User: The target is a restriction endonuclease from Pseudomonadota, possibly just one domain, and the design is a 70-residue minibinder.

Target sequence: MPKKNTNARYRTEAFERQNGRCIYCDAQMWLGGALAQRAFGEAHGIRPRAARAFKATAEHLVPRQNGGRTDRDNIAAACRLCNMRRHRRKWQLTPEQFRAHVQRRLAAGRWR

Starting design: MSKLLKKYNFTPEQEKVVRDLLDFPLNSEGNPGDPSFFKNLPPEFREIAKLIPDDDFDDLSSIYIAELNQ

A model of the two together, with the target as the first chain:
């Protein structure tokens, strides 16, 4: 089985376990292709390109660059935006630290 | 977006690089945390990315997404 399918499977399991909400920002997310993206945008009053920020992704709690593996214990569901922002950082935060950071920024109206 | 970018005095070419950096996670296939994104950046893209603090990049990213929604 291709490893890409394993990522998607564990991401989907996490998505369901998390009731479709991002592990960091708690926003509703979507799964699927272009039809799901458009439907999410229509339901939330946002254009499809902007809706892509809310697509559920496989969030490696221990990042691949730090030796993290693709297994159920290491994969959560995070929106593309939070996933990107965590892993783009110059100094990586743990998942708990990043959630605290995201929640502080949300409370200040400075995350989304 | 232009107000936040003005503090950096970027050229129009550098501003395009910034916009490409902001668009890549929304436009690309695959997982956003894939390090290949940064490995494949031209040197000038990497240098520009280094100039933008993480919080500013996040603010720019949010503004960019809002602009896409207009």
């Amino acid at each position: 089985m291709p490893k890409k399918n394993t990522n998607a499977r564990y991401r989907t399991e996490a998505f369901e376990r998390q009731n479709g909400r991002c592990i960091y920002c708690d926003a509703q997310m979507w799964l699927g292709g272009a039809l799901a993206q458009r439907a999410f945008g229509e339901a939330h009053g946002i254009r499809p390109r902007a809706a892509r920020a809310f697509k559920a992704t496989a969030e490696h709690l221990v990042p691949r660059q730090n030796g993290g593996r693709t297994d159920r214990d290491n994969i959560a569901a995070a929106c593309r935006l939070c996933n990107m922002r965590r892993h783009r950082r110059k100094w990586q935060l743990t998942p708990e630290q990043f959630r605290a950071h995201v929640q502080r920024r949300l409370a200040a109206g400075r995350w989304r | 977006m232009s107000k936040l970018l003005k503090k950096y005095n970027f050229t129009p070419e550098q501003e395009k690089v910034v916009r490409d950096l902001l668009d890549f996670p929304l436009n690309s296939e695959g997982n956003p945390g894939d390090p290949s994104f940064f490995k494949n950046l031209p040197p000038e893209f990497r240098e520009i990315a280094k100039l933008i603090p993480d919080d500013d990049f996040d603010d720019l990213s949010s503004i960019y997404i809002a602009e896409l929604n207009q």

How does it sit?

Reply: It lies across an arginine-rich surface. Binder residues 23 to 32, a helix end and loop, meet the target's R49, R52, R80, N83 and M84. The binder's final helix pairs aspartates with the target's R85, R88, R105 and R110. All structures and outcomes here are computed, and none has been tested experimentally. Each candidate is compared with the template, the best design so far.

User: What does P32R+P53K+I65A do? In the binder's loops, P32 packs against the target's T57, R80, N83 and M84, and P53 grazes its K90. I65, in the final helix, rests on target L81.

Reply: The predicted effect is negative. R32 only brushes target N83, while K53 and A65 find no lasting partner. Lost packing and extra positive charge near a basic surface may both contribute.

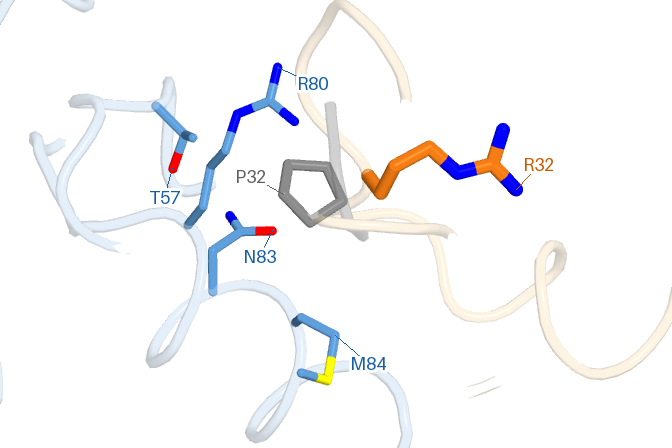
P32R beside target T57, R80, N83 and M84, with the old side chain gray, the new one orange and target residues blue. Only one of the repeated predictions is pictured each time, with dashes for its possible hydrogen bonds; the discussion ignores those that don't recur across predictions.

User: And P32F+K50Q+F57Y? Besides that same proline, it replaces K50, which skims target K90, and F57, which lies on target M84 and R88.

Reply: It scores about level with the template. F32 packs only on target R80, and binder N31 loses its hydrogen bond to target N83. Q50 and Y57 keep the old contacts, which may explain the tolerance.

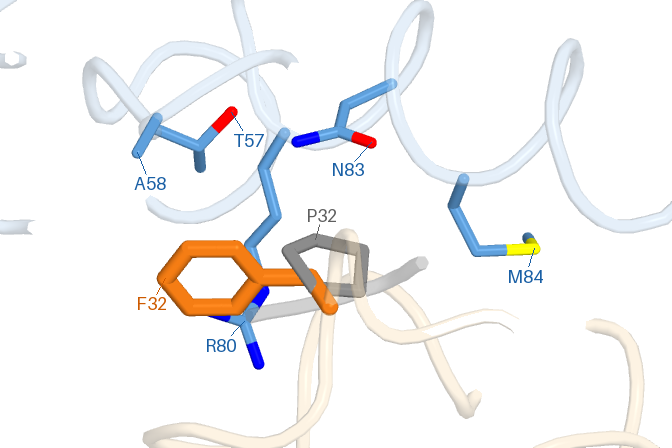
P32F with target T57, A58, R80, N83 and M84.

User: What about P53S alone, at the loop position grazing target K90?

Reply: That brings a large predicted gain and becomes the template. Serine touches K90 just as lightly, so contacts don't explain it. Removing proline's backbone constraint might help the adjoining helix settle.

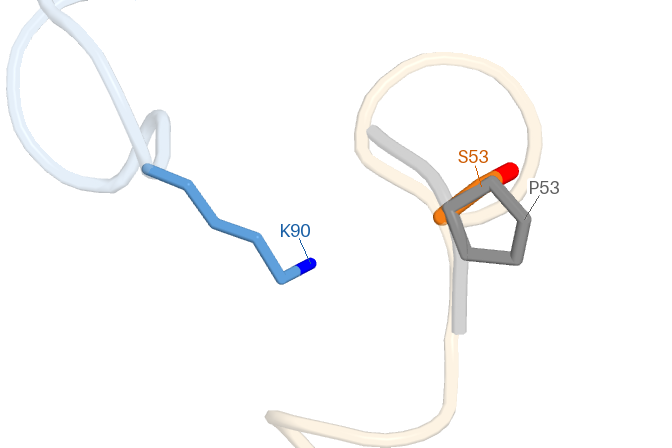
P53S near target K90.

User: How does L26N fare? This helical leucine packs on target R52 and A53, and its backbone hydrogen-bonds to R52.

Reply: It is strongly disfavored by the calculation. N26 barely reaches target R49 and R52, and binder F57 leaves target M84. With these neighbors, asparagine apparently cannot make up for leucine's packing.

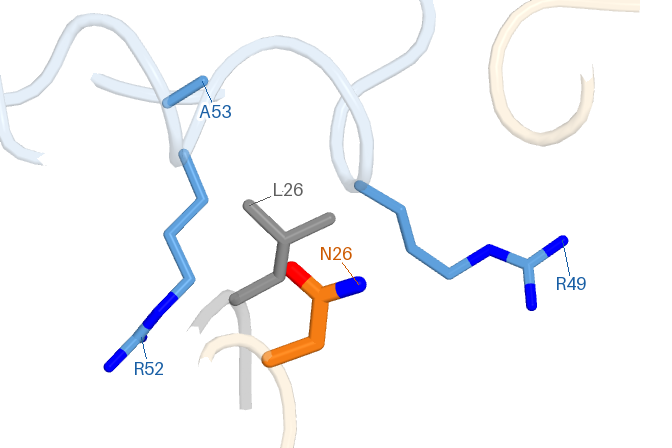
L26N with target R49, R52 and A53.

User: What of D23N+P25F+S28Y? D23 forms a salt bridge with target R49, and P25 rests on target M84. The backbone of P25 binds target R80, and that of S28 binds R52 and R80.

Reply: This candidate scores below the template. Both aromatic rings pack on target M84, but binder F57 loses that contact and N23 cannot form the salt bridge. The new packing may simply displace the old.

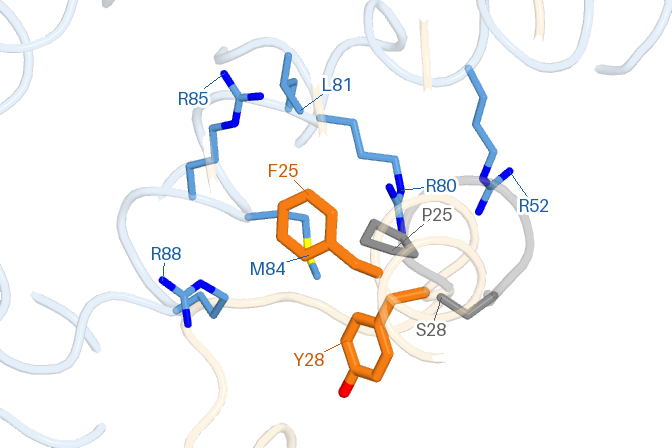
P25F and S28Y among target R52, R80, L81, M84, R85 and R88.

User: And A49I+D54G? A49 brushes target R88. D54, in the final helix, forms salt bridges with target R88 and K90 and packs on R89.

Reply: The predicted loss is large, and the binder can no longer be placed reliably. Glycine removes a well-paired charge and could loosen the helix, though the bulkier isoleucine may share the blame.

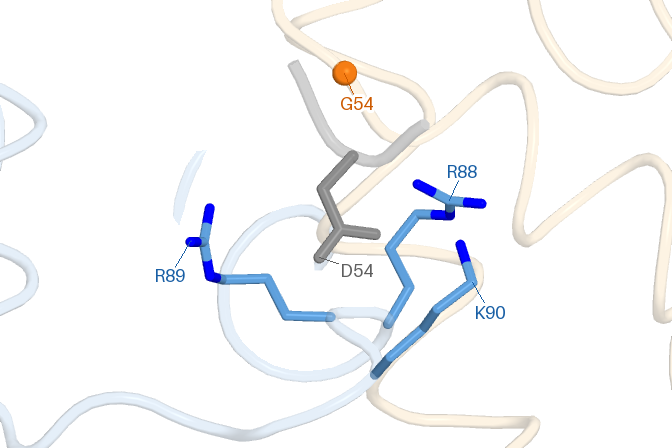
D54G overlaid on the template's pose, with target R88, R89 and K90.

User: How about N31Q+F38Y+I52V? Loop residue N31 hydrogen-bonds to target N83 and the A58 backbone. Helical F38 covers target M84 and R88, and the I52 backbone binds target K90.

Reply: It is expected to be a much weaker binder. Q31 switches to target H60 and Y38 loses steady contact, while V52 keeps its bond. Glutamine may be too long for asparagine's site, but its effect isn't isolated.

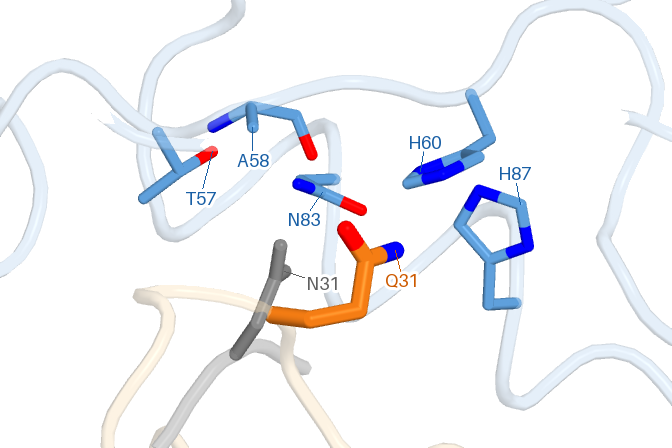
N31Q with target T57, A58, H60, N83 and H87.

User: What happens with G33H+D58Q? The G33 backbone binds target N83. D58, in the final helix, forms a salt bridge with target R85 and packs on it and W111.

Reply: The predicted effect is strongly negative. H33 adds contacts with target H60 and H87, while Q58 leaves R85 for target H101. Losing hold of R85 or straining the glycine loop could be responsible.

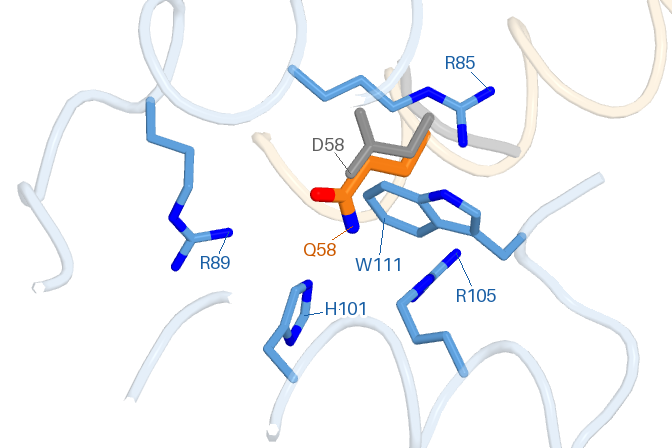
D58Q with target R85, R89, H101, R105 and W111.

User: And P35K+Y64L? They only skim the target's Q65 and R49, respectively.

Reply: The calculation disfavors the pair. K35 still skims Q65, and L64 has no stable partner. Such small contact changes explain little, though added positive charge may be unwelcome.

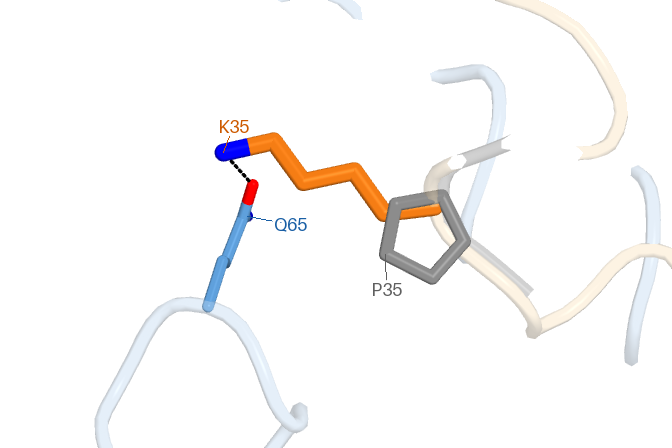
P35K near target Q65.

User: What does N31S do by itself, where asparagine links target A58 and N83?

Reply: It gives a predicted loss. Serine hardly reaches either partner. Since glutamine also misses those bonds, asparagine's length seems to suit the site.

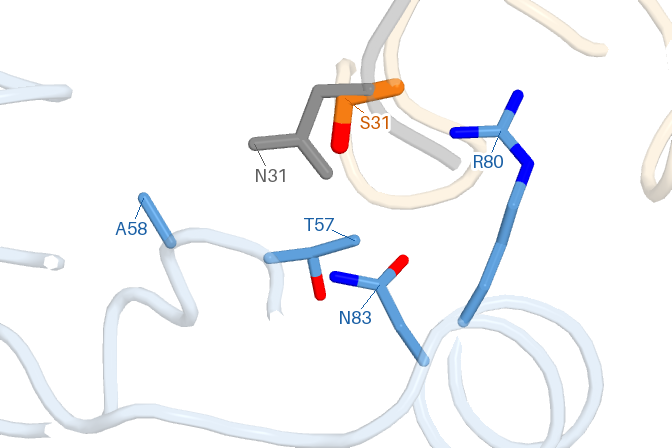
N31S with target T57, A58, R80 and N83.

User: What about D23R+F57W+N69F? D23 pairs with target R49, and F57 lies on target M84 and R88. N69 packs on target I46 and binds the R47 backbone.

Reply: It scores far below the template. The pose shifts: R23 has no steady partner, W57 just grazes R88, and F69 moves onto target R52, A53 and M84. Charge repulsion at position 23 and the relocated helix end are both plausible causes.

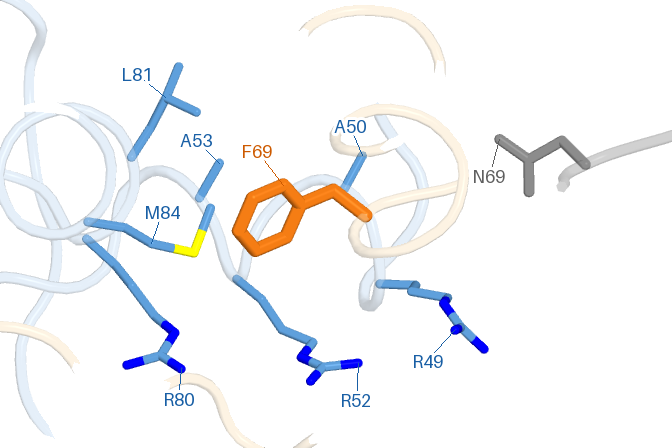
N69F, with the old binder overlaid on the new pose, beside target R49, A50, R52, A53, R80, L81 and M84.

User: And G30L+A49V+F57W? The G30 backbone binds target R80, A49 brushes target R88, and F57 packs as before.

Reply: A weaker binder is expected. Yet L30 and W57 keep the old contacts, and V49 gains a backbone bond to R88. The contacts leave this loss unexplained.

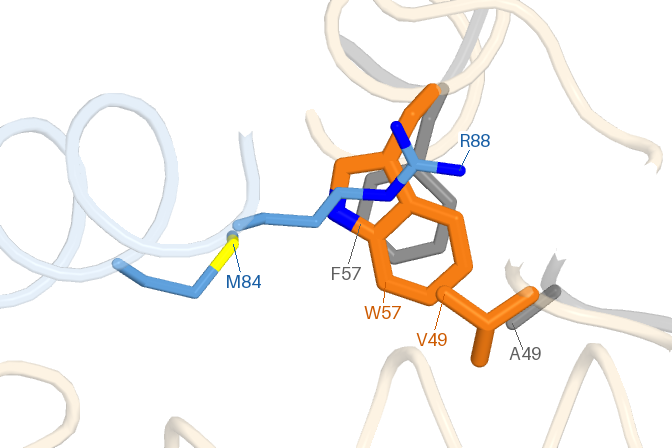
F57W and A49V with target M84 and R88.

User: How does L26E do, replacing the leucine on target R52 and A53?

Reply: The calculation shows a large loss. E26 forms a salt bridge with target R80 instead, and binder P25 and S28 lose backbone bonds to R80 and R52, respectively. The new charge pair seems to pull this segment out of place.

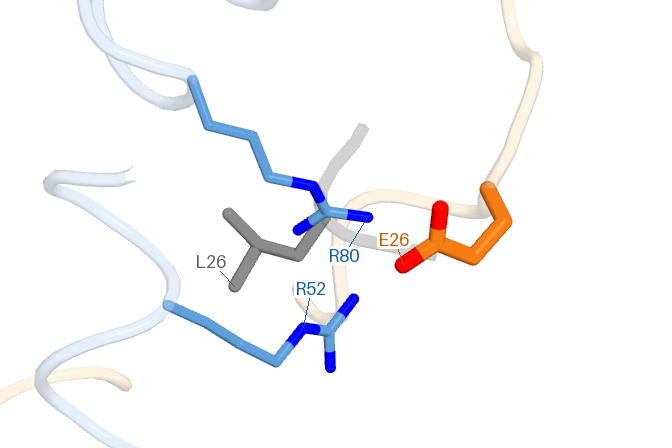
L26E, with the old binder overlaid on the new pose, beside target R52 and R80.

User: What about P25L+L26N? P25 contacts target R80 and M84, and L26 contacts target R52 and A53.

Reply: The pair is favored by the calculation and becomes the template. L25 keeps the backbone bond to R80, while N26 binds R52 through its backbone and hydrogen-bonds to the target's R49 backbone. L26N alone gives a large predicted loss, so replacing the neighboring proline probably lets asparagine reach its partners.

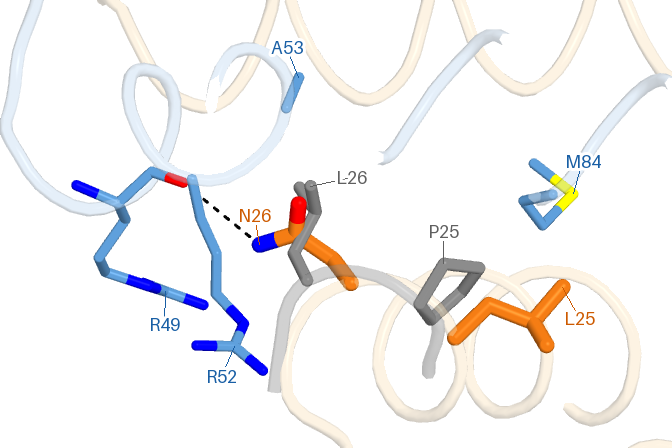
L26N and P25L with target R49, R52, A53 and M84.

User: And E29T+I52L+D58S? Loop residue E29 grazes target R52, the I52 backbone binds target K90, and D58 holds target R85 and W111.

Reply: The predicted effect is positive, and all three are carried forward. T29 still grazes R52, and the L52 backbone binds target R88. S58 gives up the salt bridge but, unlike glutamine, keeps the packing and backbone bond with R85. Binder D54 gains a salt bridge to target R89. Fit may matter more than charge at 58, though no single substitution can be credited.

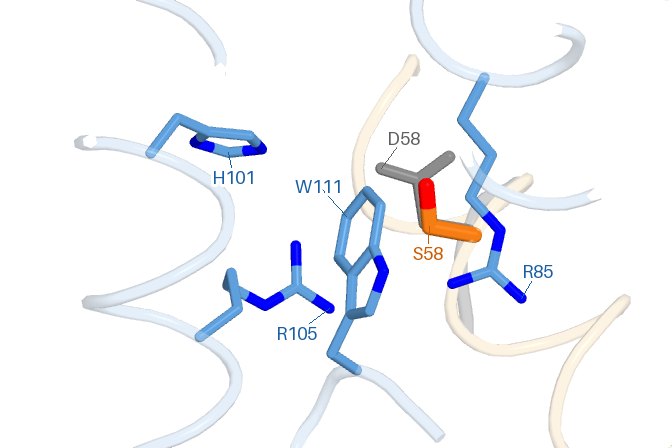
D58S with target R85, H101, R105 and W111.

User: What does F38G+L52F do? F38 now packs on target H87 and R88, and the L52 backbone binds R88.

Reply: This candidate is heavily disfavored by the calculation. G38 loses contact, binder F37 leaves target M84, and the F52 backbone turns to target K90. Removing the ring at 38 likely costs packing, although the bulkier residue at 52 could also matter.

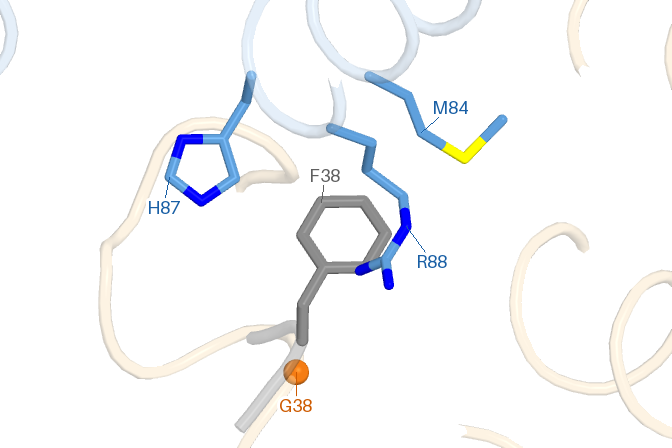
F38G with target M84, H87 and R88.

User: How about D34T+L52Y? Loop residue D34 lightly touches target R64, and L52 again has its backbone bond to target R88.

Reply: It scores far lower, with no dependable placement on the target. Both candidates with a ring at 52 fare badly, hinting at crowding, but each carries another substitution.

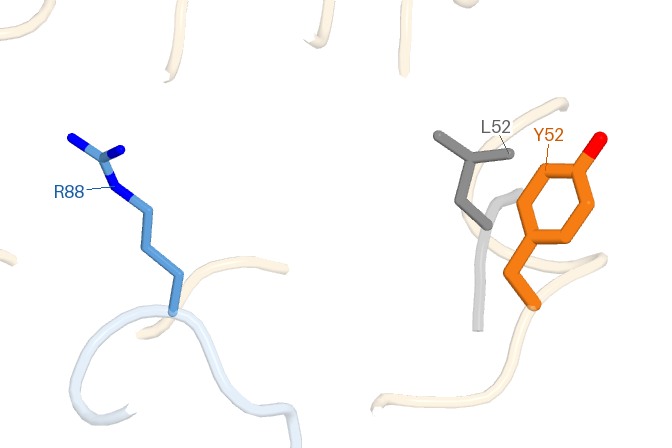
L52Y near target R88.

User: And S28A? This loop serine binds target R52 and R80 through its backbone and adds a side-chain bond to R80.

Reply: The prediction is essentially unchanged, so the template stays. Alanine keeps the backbone bonds, suggesting that the hydroxyl is dispensable.

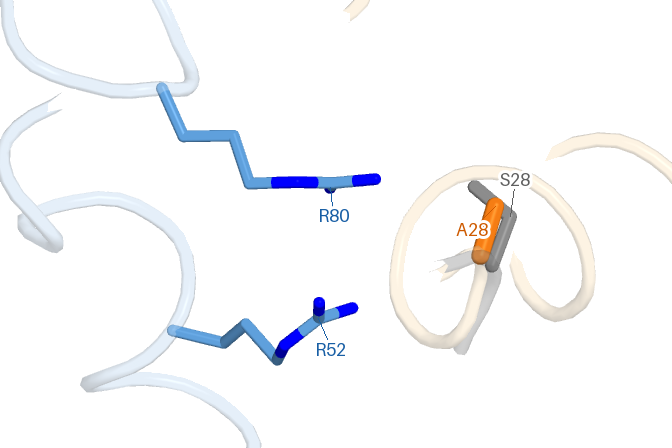
S28A with target R52 and R80.

User: Which design is best overall?

Reply: The one carrying P25L+L26N+E29T+I52L+P53S+D58S. It scores far above the start, with a confidently predicted interface.

Final design: MSKLLKKYNFTPEQEKVVRDLLDFLNNSTGNPGDPSFFKNLPPEFREIAKLLSDDDFSDLSSIYIAELNQ

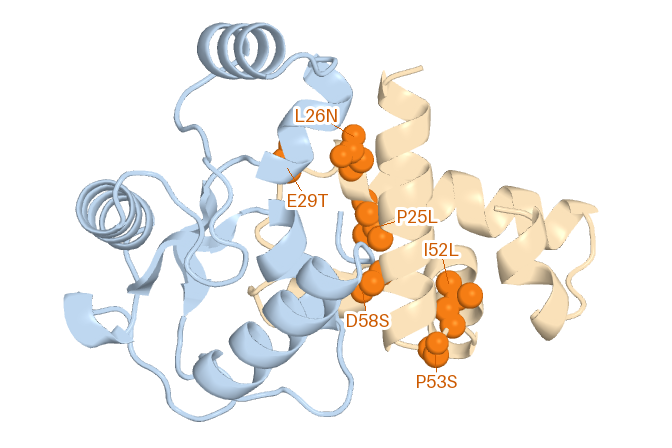
The final complex, with the target pale blue, the binder pale orange and side chains that differ from the start as orange spheres.

User: What does this target want from a binder?

Reply: The predictions favor acidic side chains at binder positions 23, 54, 55 and 59, facing the target's R49, R88, R89, R105 and R110. They also favor backbone bonds from binder positions 25 to 28 to target R52 and R80. Asparagine suits position 31, linking target A58 and N83, and suits 26 when leucine replaces proline at 25.

Around target M84, H87 and R88, the preferred design packs binder F37, F38 and F57. It has leucine at 52, serine rather than proline at 53, and small polar residues at 58, 61 and 62 along target R85.

The calculations argue against glutamate at 26 and against shortening N31. Less certainly, because the substitutions come in groups, they disfavor added positive charge, glycine at 38 or 54, rings at 52 and tryptophan at 57. Even on this basic surface, a new salt bridge can come with a predicted loss when the backbone bonds around it break.